Scientist: The target is FMN-dependent NADH:quinone oxidoreductase, with this sequence: MKKVLHIVASPRGAQSRTLRIAAALLEKIKKTHGEIALDTLDLFAEKLPEMNITRVKGKYMLMSGQELSGDAVAAWEEIKAHIARFLAADIIVISTPMWNFGIPYKLKHYIDIVWQPGFMFKYTENGPVGLAAGRKVYVVSTRGGDYTVGTPAEAYDQIVPYLKTVLGWAGITDLNFISGQPMDANSEEGREAKIKAAISAAEKLA

The starting minibinder is: SKEKMYKAMFREFRDDVYELGTPEFDADTLRVLIRFAREALAYLPDNPELKKILAELEKKLEEVESQ

Structure prediction before any mutation:
Amino acid sequence: MKKVLHIVASPRGAQSRTLRIAAALLEKIKKTHGEIALDTLDLFAEKLPEMNITRVKGKYMLMSGQELSGDAVAAWEEIKAHIARFLAADIIVISTPMWNFGIPYKLKHYIDIVWQPGFMFKYTENGPVGLAAGRKVYVVSTRGGDYTVGTPAEAYDQIVPYLKTVLGWAGITDLNFISGQPMDANSEEGREAKIKAAISAAEKLA
Amino acid sequence: SKEKMYKAMFREFRDDVYELGTPEFDADTLRVLIRFAREALAYLPDNPELKKILAELEKKLEEVESQ
């Protein structure tokens, strides 16, 4: 049974166009793989741990080959739990709008607590090595403007290049982007057509 | 090589230390960071930025422990 983690980085819930596309993708994933174990992580409902001084202390205990001790033990249980939750998935679906050309702050916060040395990647004598290889990732987003390759705004997209970099650092090479854009159409029919095209693209990838 | 590995690890360490600032660290945290910096110095003995950060951490630990 495939384990699927759906990371939701949108505060809009049921009103989100991104989540509508993601729902269609998840239905296709179920058809392709049969029974799945779906784990939904709503980043705006979750209280994520902070990367504070105690958590940095624990980070360098671990990087120095020490066991965690003192207040770093409890601080790192939350971080380890989020890392374990990510690494337990065979398939990850990330649903994210575009905020200020990039990912929302809650998704960046989640990445910062999960992308820890020794857990998501490691430093070696032959360079860094990702520890999350073999997972399939889908990124579903919607954008007001059109950031497609060949458009005037192409270079402003900071979702795709950023997520390629951080997911690639973790060793993830099976990375699929599905974008509903533009959503600033002059008509509901135009927006609906773009959503349907994104759903069709998602169904081809899954 | 261990030198290549510690160069990459030091880059991350440097950014963490500069972001959080040494005035925020208690003695226990300072000892952990100093231990890492000393390990890195064994493989990066000519890195002037590492030497500077280590000296700053050591000076801060002396200040904290003198009270």

Colleague: All the structures and binding changes here come from computation, not measurement.

Scientist: What does Thr29 to Val do, in the binder's second helix?

Colleague: Predicted binding is essentially unchanged. Valine swaps threonine's hydroxyl for a methyl and touches the same target residues, Ile53 and Lys57, while binder Glu24 loses contact with Ile53. The starting design remains the running best.

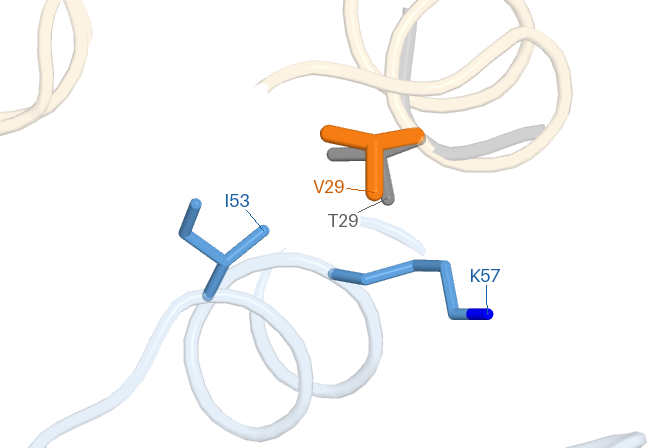
Thr29 to Val near target Ile53 and Lys57, with the old side chain gray, the new one orange and target residues blue. Dashes in these pictures mark polar contacts in a single prediction; some don't hold up in repeat predictions, and the text doesn't count them.

Scientist: And Val32 to Tyr with Leu33 to Arg, in the same helix?

Colleague: That candidate ranks far lower. Binder Val32 ordinarily rests against target Lys57, Tyr60 and Met61, and Leu33 against Tyr60. Extra bulk and a charge may disrupt that largely nonpolar fit, but the model cannot place the variant reliably, so its contacts are unknown.

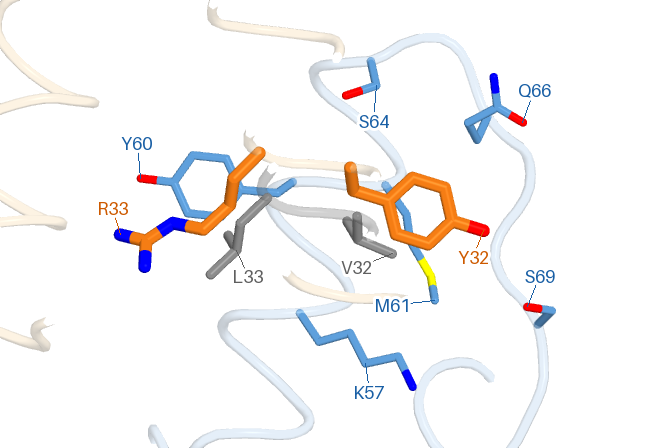
Val32 to Tyr and Leu33 to Arg, with target residues including Lys57, Tyr60 and Met61.

Scientist: What about Arg35 to Asn, further along?

Colleague: It ranks about the same, so it is not kept. Arginine lies against target Gln66, whereas the shorter asparagine only grazes Ser64 and Gln66. Binder Phe36 also loses target Met63, apparently at little cost.

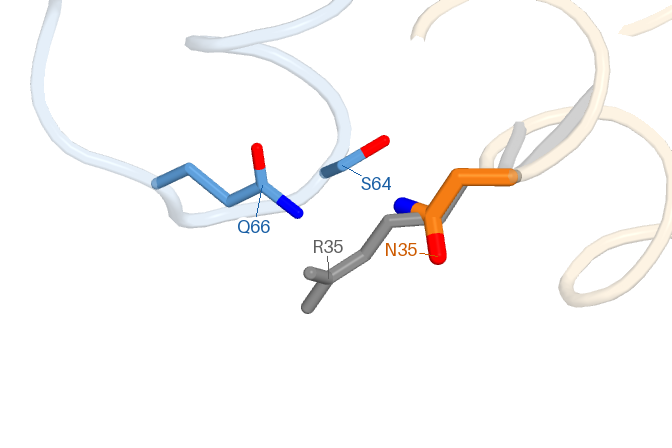
Arg35 to Asn, with target Ser64 and Gln66.

Scientist: Suppose Asp16 to Phe, in the first helix, comes with Val32 to Ile?

Colleague: Predicted binding is greatly reduced, with no dependable placement of the binder. Its Asp16 normally forms a salt bridge with target Lys59 and a hydrogen bond to Tyr60, and a phenylalanine side chain can do neither. That is a plausible cause, though the larger isoleucine could also contribute.

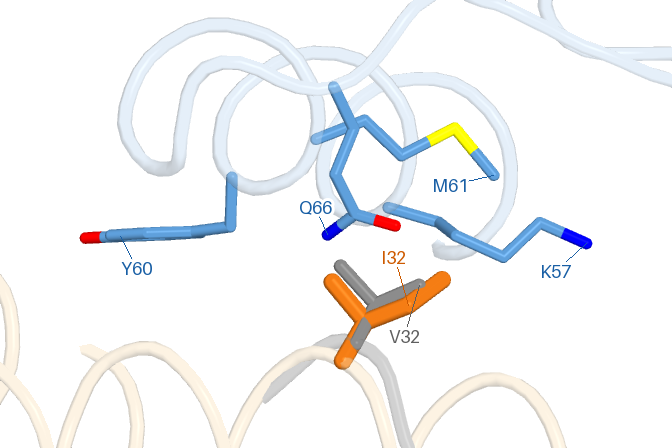
Val32 to Ile, with target Lys57, Tyr60, Met61 and Gln66.

Scientist: How does Ala8 to Met fare, earlier in the first helix?

Colleague: The modelled interaction is about as strong as before. Methionine keeps alanine's contact with target Tyr123 and also reaches Pro128, but the extra reach brings no clear gain, and Ala8 stays.

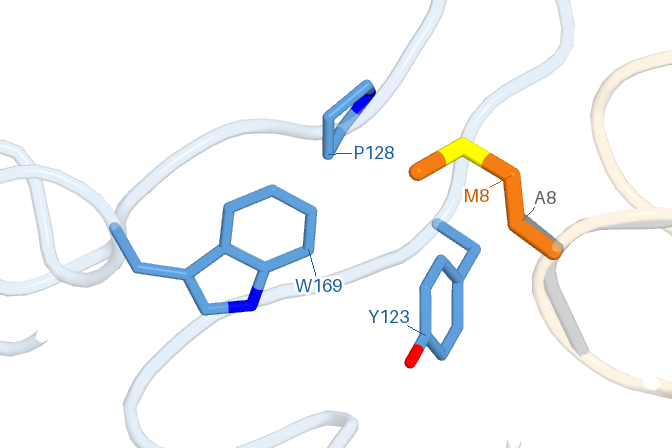
Ala8 to Met, with target Tyr123, Pro128 and Trp169.

Scientist: And Met5 to His, a turn away?

Colleague: The modelled interface deteriorates sharply. Methionine lies along target Tyr123, Thr124 and Glu125. Histidine retains only Tyr123, adding a hydrogen bond to its backbone. That bond seems a poor substitute for the fit of a flexible, nonpolar chain.

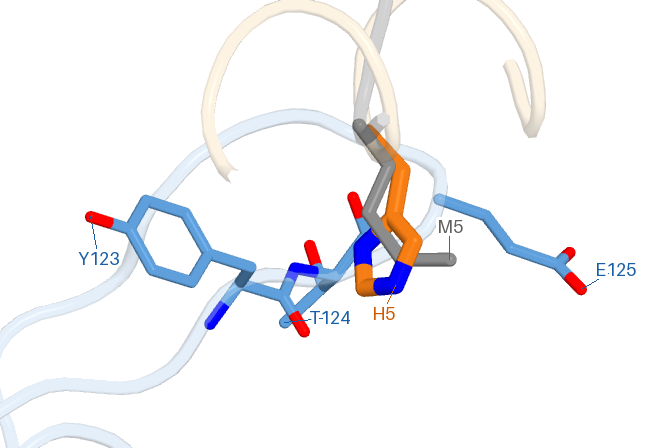
Met5 to His, with target Tyr123, Thr124 and Glu125.

Scientist: What happens with Val32 to Leu and Glu39 to Thr, both in the second helix?

Colleague: This candidate is less likely to bind, by the model. Leucine keeps target Lys57 and Met61 but loses Tyr60, and threonine gives up a faint contact with Ser64. Binder Glu24, Thr29 and Arg35 also part from target Ile53, Lys57 and Gln66, respectively. The helix may sit less snugly, though either mutation could be responsible.

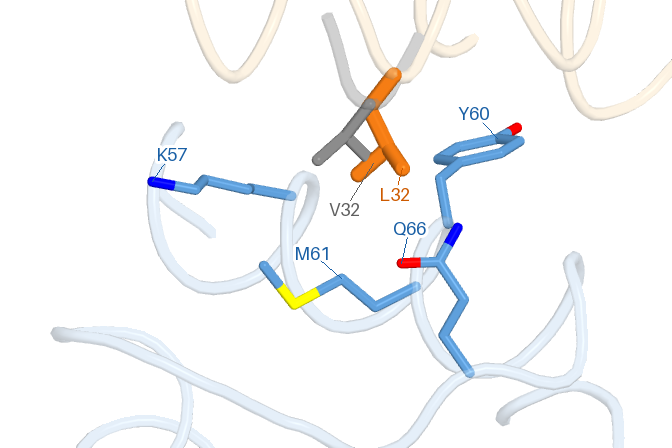
Val32 to Leu, with target Lys57, Tyr60, Met61 and Gln66.

Scientist: What about Met5 to Phe?

Colleague: The modelled interaction gets much weaker. Phenylalanine loses the target stretch from Tyr123 to Glu125 and merely brushes Met63. Taken with histidine, this suggests that a rigid ring fits poorly here, whether polar or not.

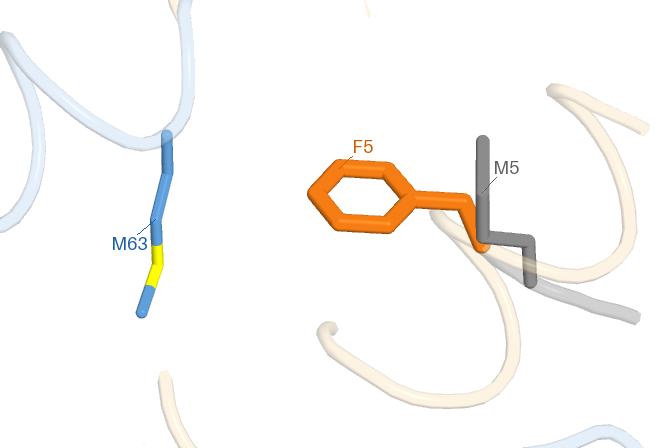
Met5 to Phe near target Met63, with the old binder laid onto the new pose.

Scientist: And Lys4 to Arg with Leu33 to Ala, one in each helix?

Colleague: Predicted binding is reduced. Lysine skims target Glu125, and arginine only adds similarly faint contacts with Asn126 and Gly127. Alanine no longer reaches target Tyr60, and binder Phe36 loses target Met63. The missing nonpolar contacts are the likelier cause, but the pair leaves that open.

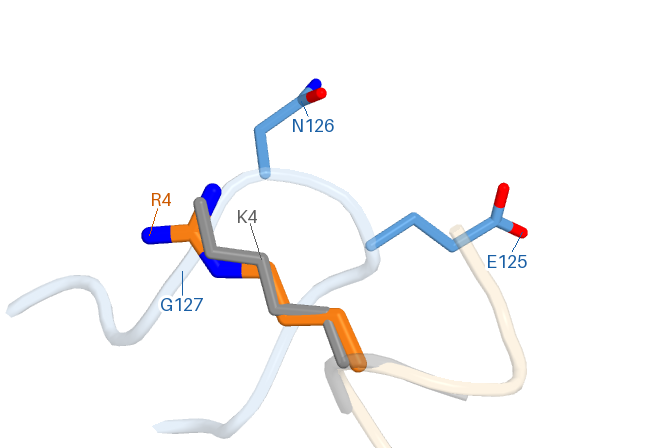
Lys4 to Arg, with target Glu125, Asn126 and Gly127.

Scientist: What does Phe25 to Lys do, in the loop between those helices?

Colleague: The ranking hardly moves. Lysine makes no lasting target contact, and both it and binder Glu24 are now clear of target Ile53, so those loop contacts appear dispensable. The running best is still the starting design.

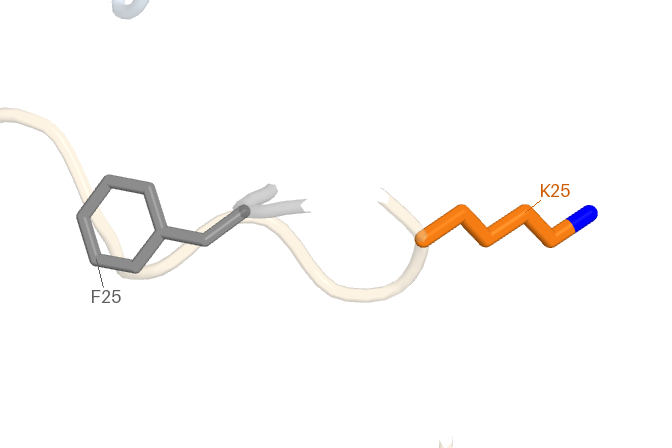
Phe25 to Lys, with the old binder laid onto the new pose and no target residue close enough to draw.

Scientist: How about Leu33 to Phe?

Colleague: The modelled interface improves, and this becomes the running best. Leucine touches target Tyr60, while phenylalanine touches both Tyr60 and Val56. The larger ring probably fills that nonpolar patch better, even though binder Glu24 loses target Ile53.

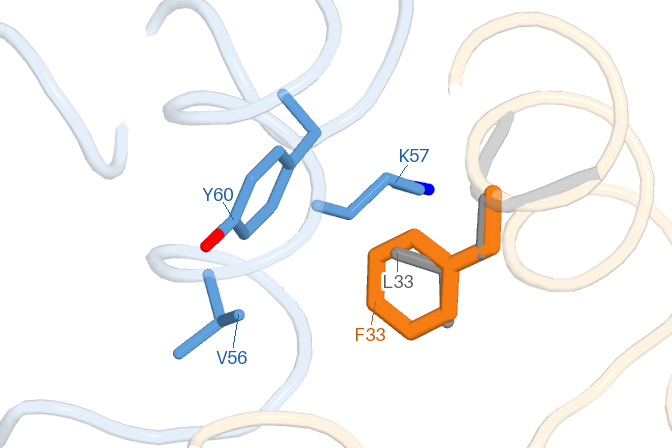
Leu33 to Phe, with target Val56, Lys57 and Tyr60.

Scientist: On that design, what do Lys2 to Arg and Ala8 to Phe do in the first helix?

Colleague: The candidate ranks lower, and neither mutation is kept. Arginine adds a salt bridge to lysine's existing contact with target Glu125. Phenylalanine extends beyond target Tyr123 to Pro128 and Trp169, and binder Thr29 regains target Ile53. These gains do not explain the decline.

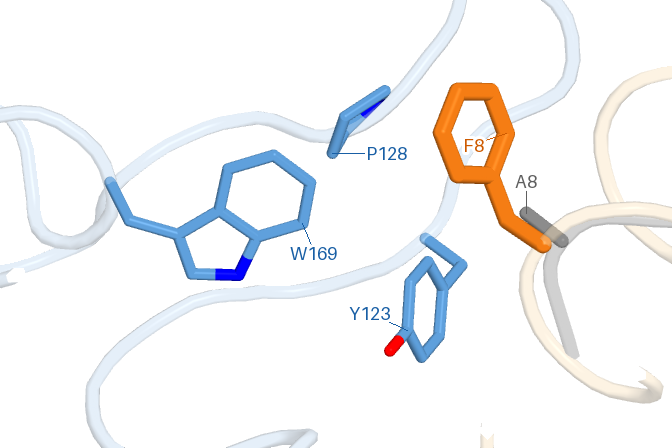
Ala8 to Phe, with target Tyr123, Pro128 and Trp169.

Scientist: And Phe13 to Arg with Asp16 to Lys, in the same helix?

Colleague: By the model, binding becomes far less likely, and the binder's position is uncertain. In the running best, both residues touch and hydrogen-bond with target Tyr60, Phe13 through a backbone bond, while Asp16 also meets target Val56 and pairs with Lys59. Two new positive charges might repel that lysine, but their effects cannot be separated.

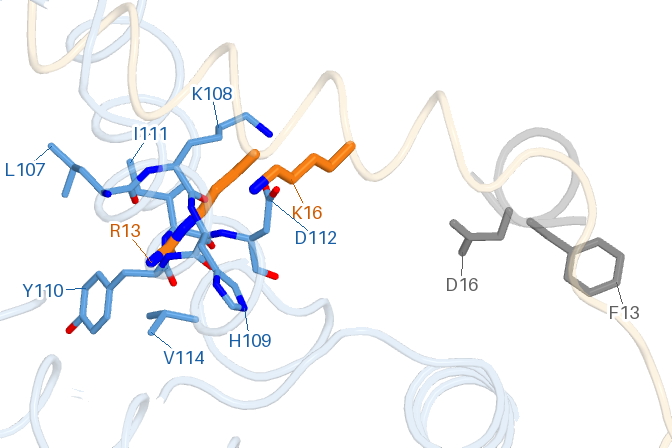
Phe13 to Arg and Asp16 to Lys, with the variant laid onto the earlier design's pose and target residues including Lys108, Tyr110 and Asp112.

Scientist: What about Lys4 to Glu with Phe13 to Ile?

Colleague: Predicted binding falls steeply, again without a trustworthy arrangement of the complex. Binder Lys4 only skirts the target loop from Glu125 to Gly127, whereas Phe13 sits against Tyr60. Losing the aromatic ring may matter most, although the charge reversal near Glu125 could also hurt.

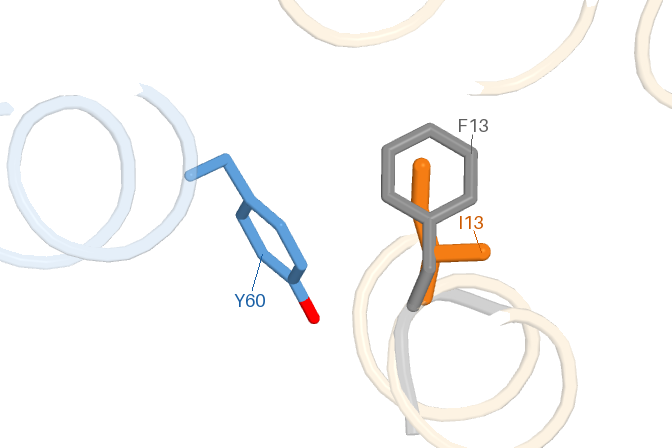
Phe13 to Ile, with target Tyr60.

Scientist: And Glu19 to Ala, in the first helix, together with Thr29 to Val?

Colleague: The modelled interaction gets stronger, and both mutations are kept. Position 19 has no stable target contact before or after. In the running best, Thr29 touches only target Lys57, while valine also meets Ile53, a suitable nonpolar partner. Yet valine alone makes no clear difference in the starting design, so the gain could come from Ala19, from valine alongside Phe33, or from both.

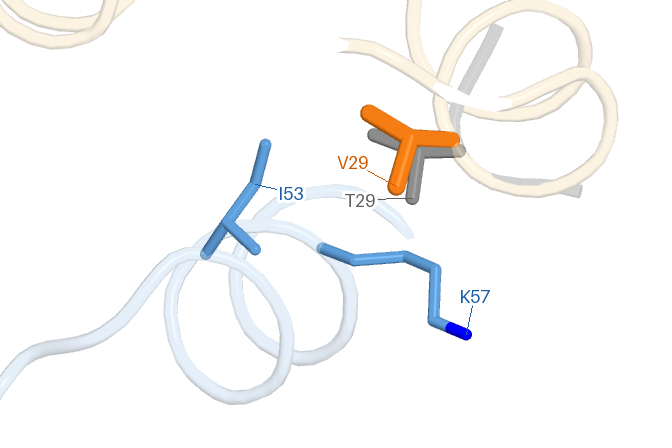
Thr29 to Val, with target Ile53 and Lys57.

Scientist: Which design is best overall?

Colleague: The one carrying Glu19 to Ala, Thr29 to Val and Leu33 to Phe. It ranks far higher than the start, and its interface is confidently predicted. Its sequence is: SKEKMYKAMFREFRDDVYALGTPEFDADVLRVFIRFAREALAYLPDNPELKKILAELEKKLEEVESQ

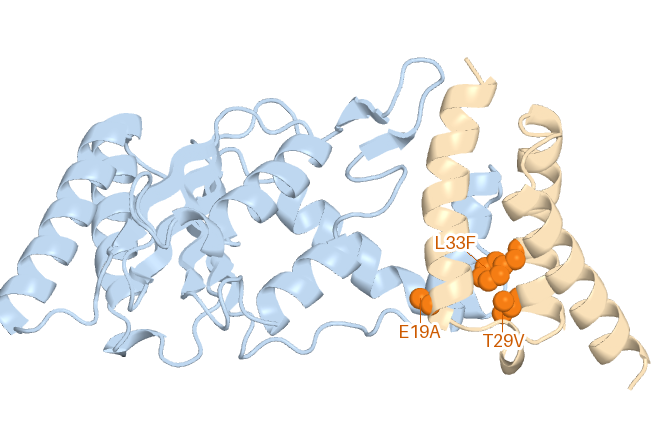
The whole final complex, with the target pale blue, the binder pale orange and side chains that differ from the start as orange spheres.

Scientist: So what does this target want from a binder?

Colleague: The predictions favor nonpolar side chains gathered around target Tyr60: binder Phe13, Val32, Phe33 and Phe36. The clearest single gain is the ring at position 33, which also reaches target Val56. Nearby, binder Val29 meets target Ile53 and Lys57. Acidic residues at binder positions 12 and 16 pair with target Lys59 and hydrogen-bond to Tyr123 and Tyr60, respectively. Target Tyr123 also receives binder Met5, Ala8 and Met9, with flexible methionine preferred at position 5 and alanine sufficient at 8. The roles of Met9, Glu12 and Phe36 rest on contacts alone, since none is mutated.

The predictions argue against rings at binder position 5. Less certainly, because those mutations come in pairs, they also disfavor replacing Phe13 or Asp16, enlarging Val32, and putting a tiny or charged residue at 33. Positions 25 and 35 tolerate the polar replacements tried, and extra contacts, as at position 8, do not by themselves improve predicted binding.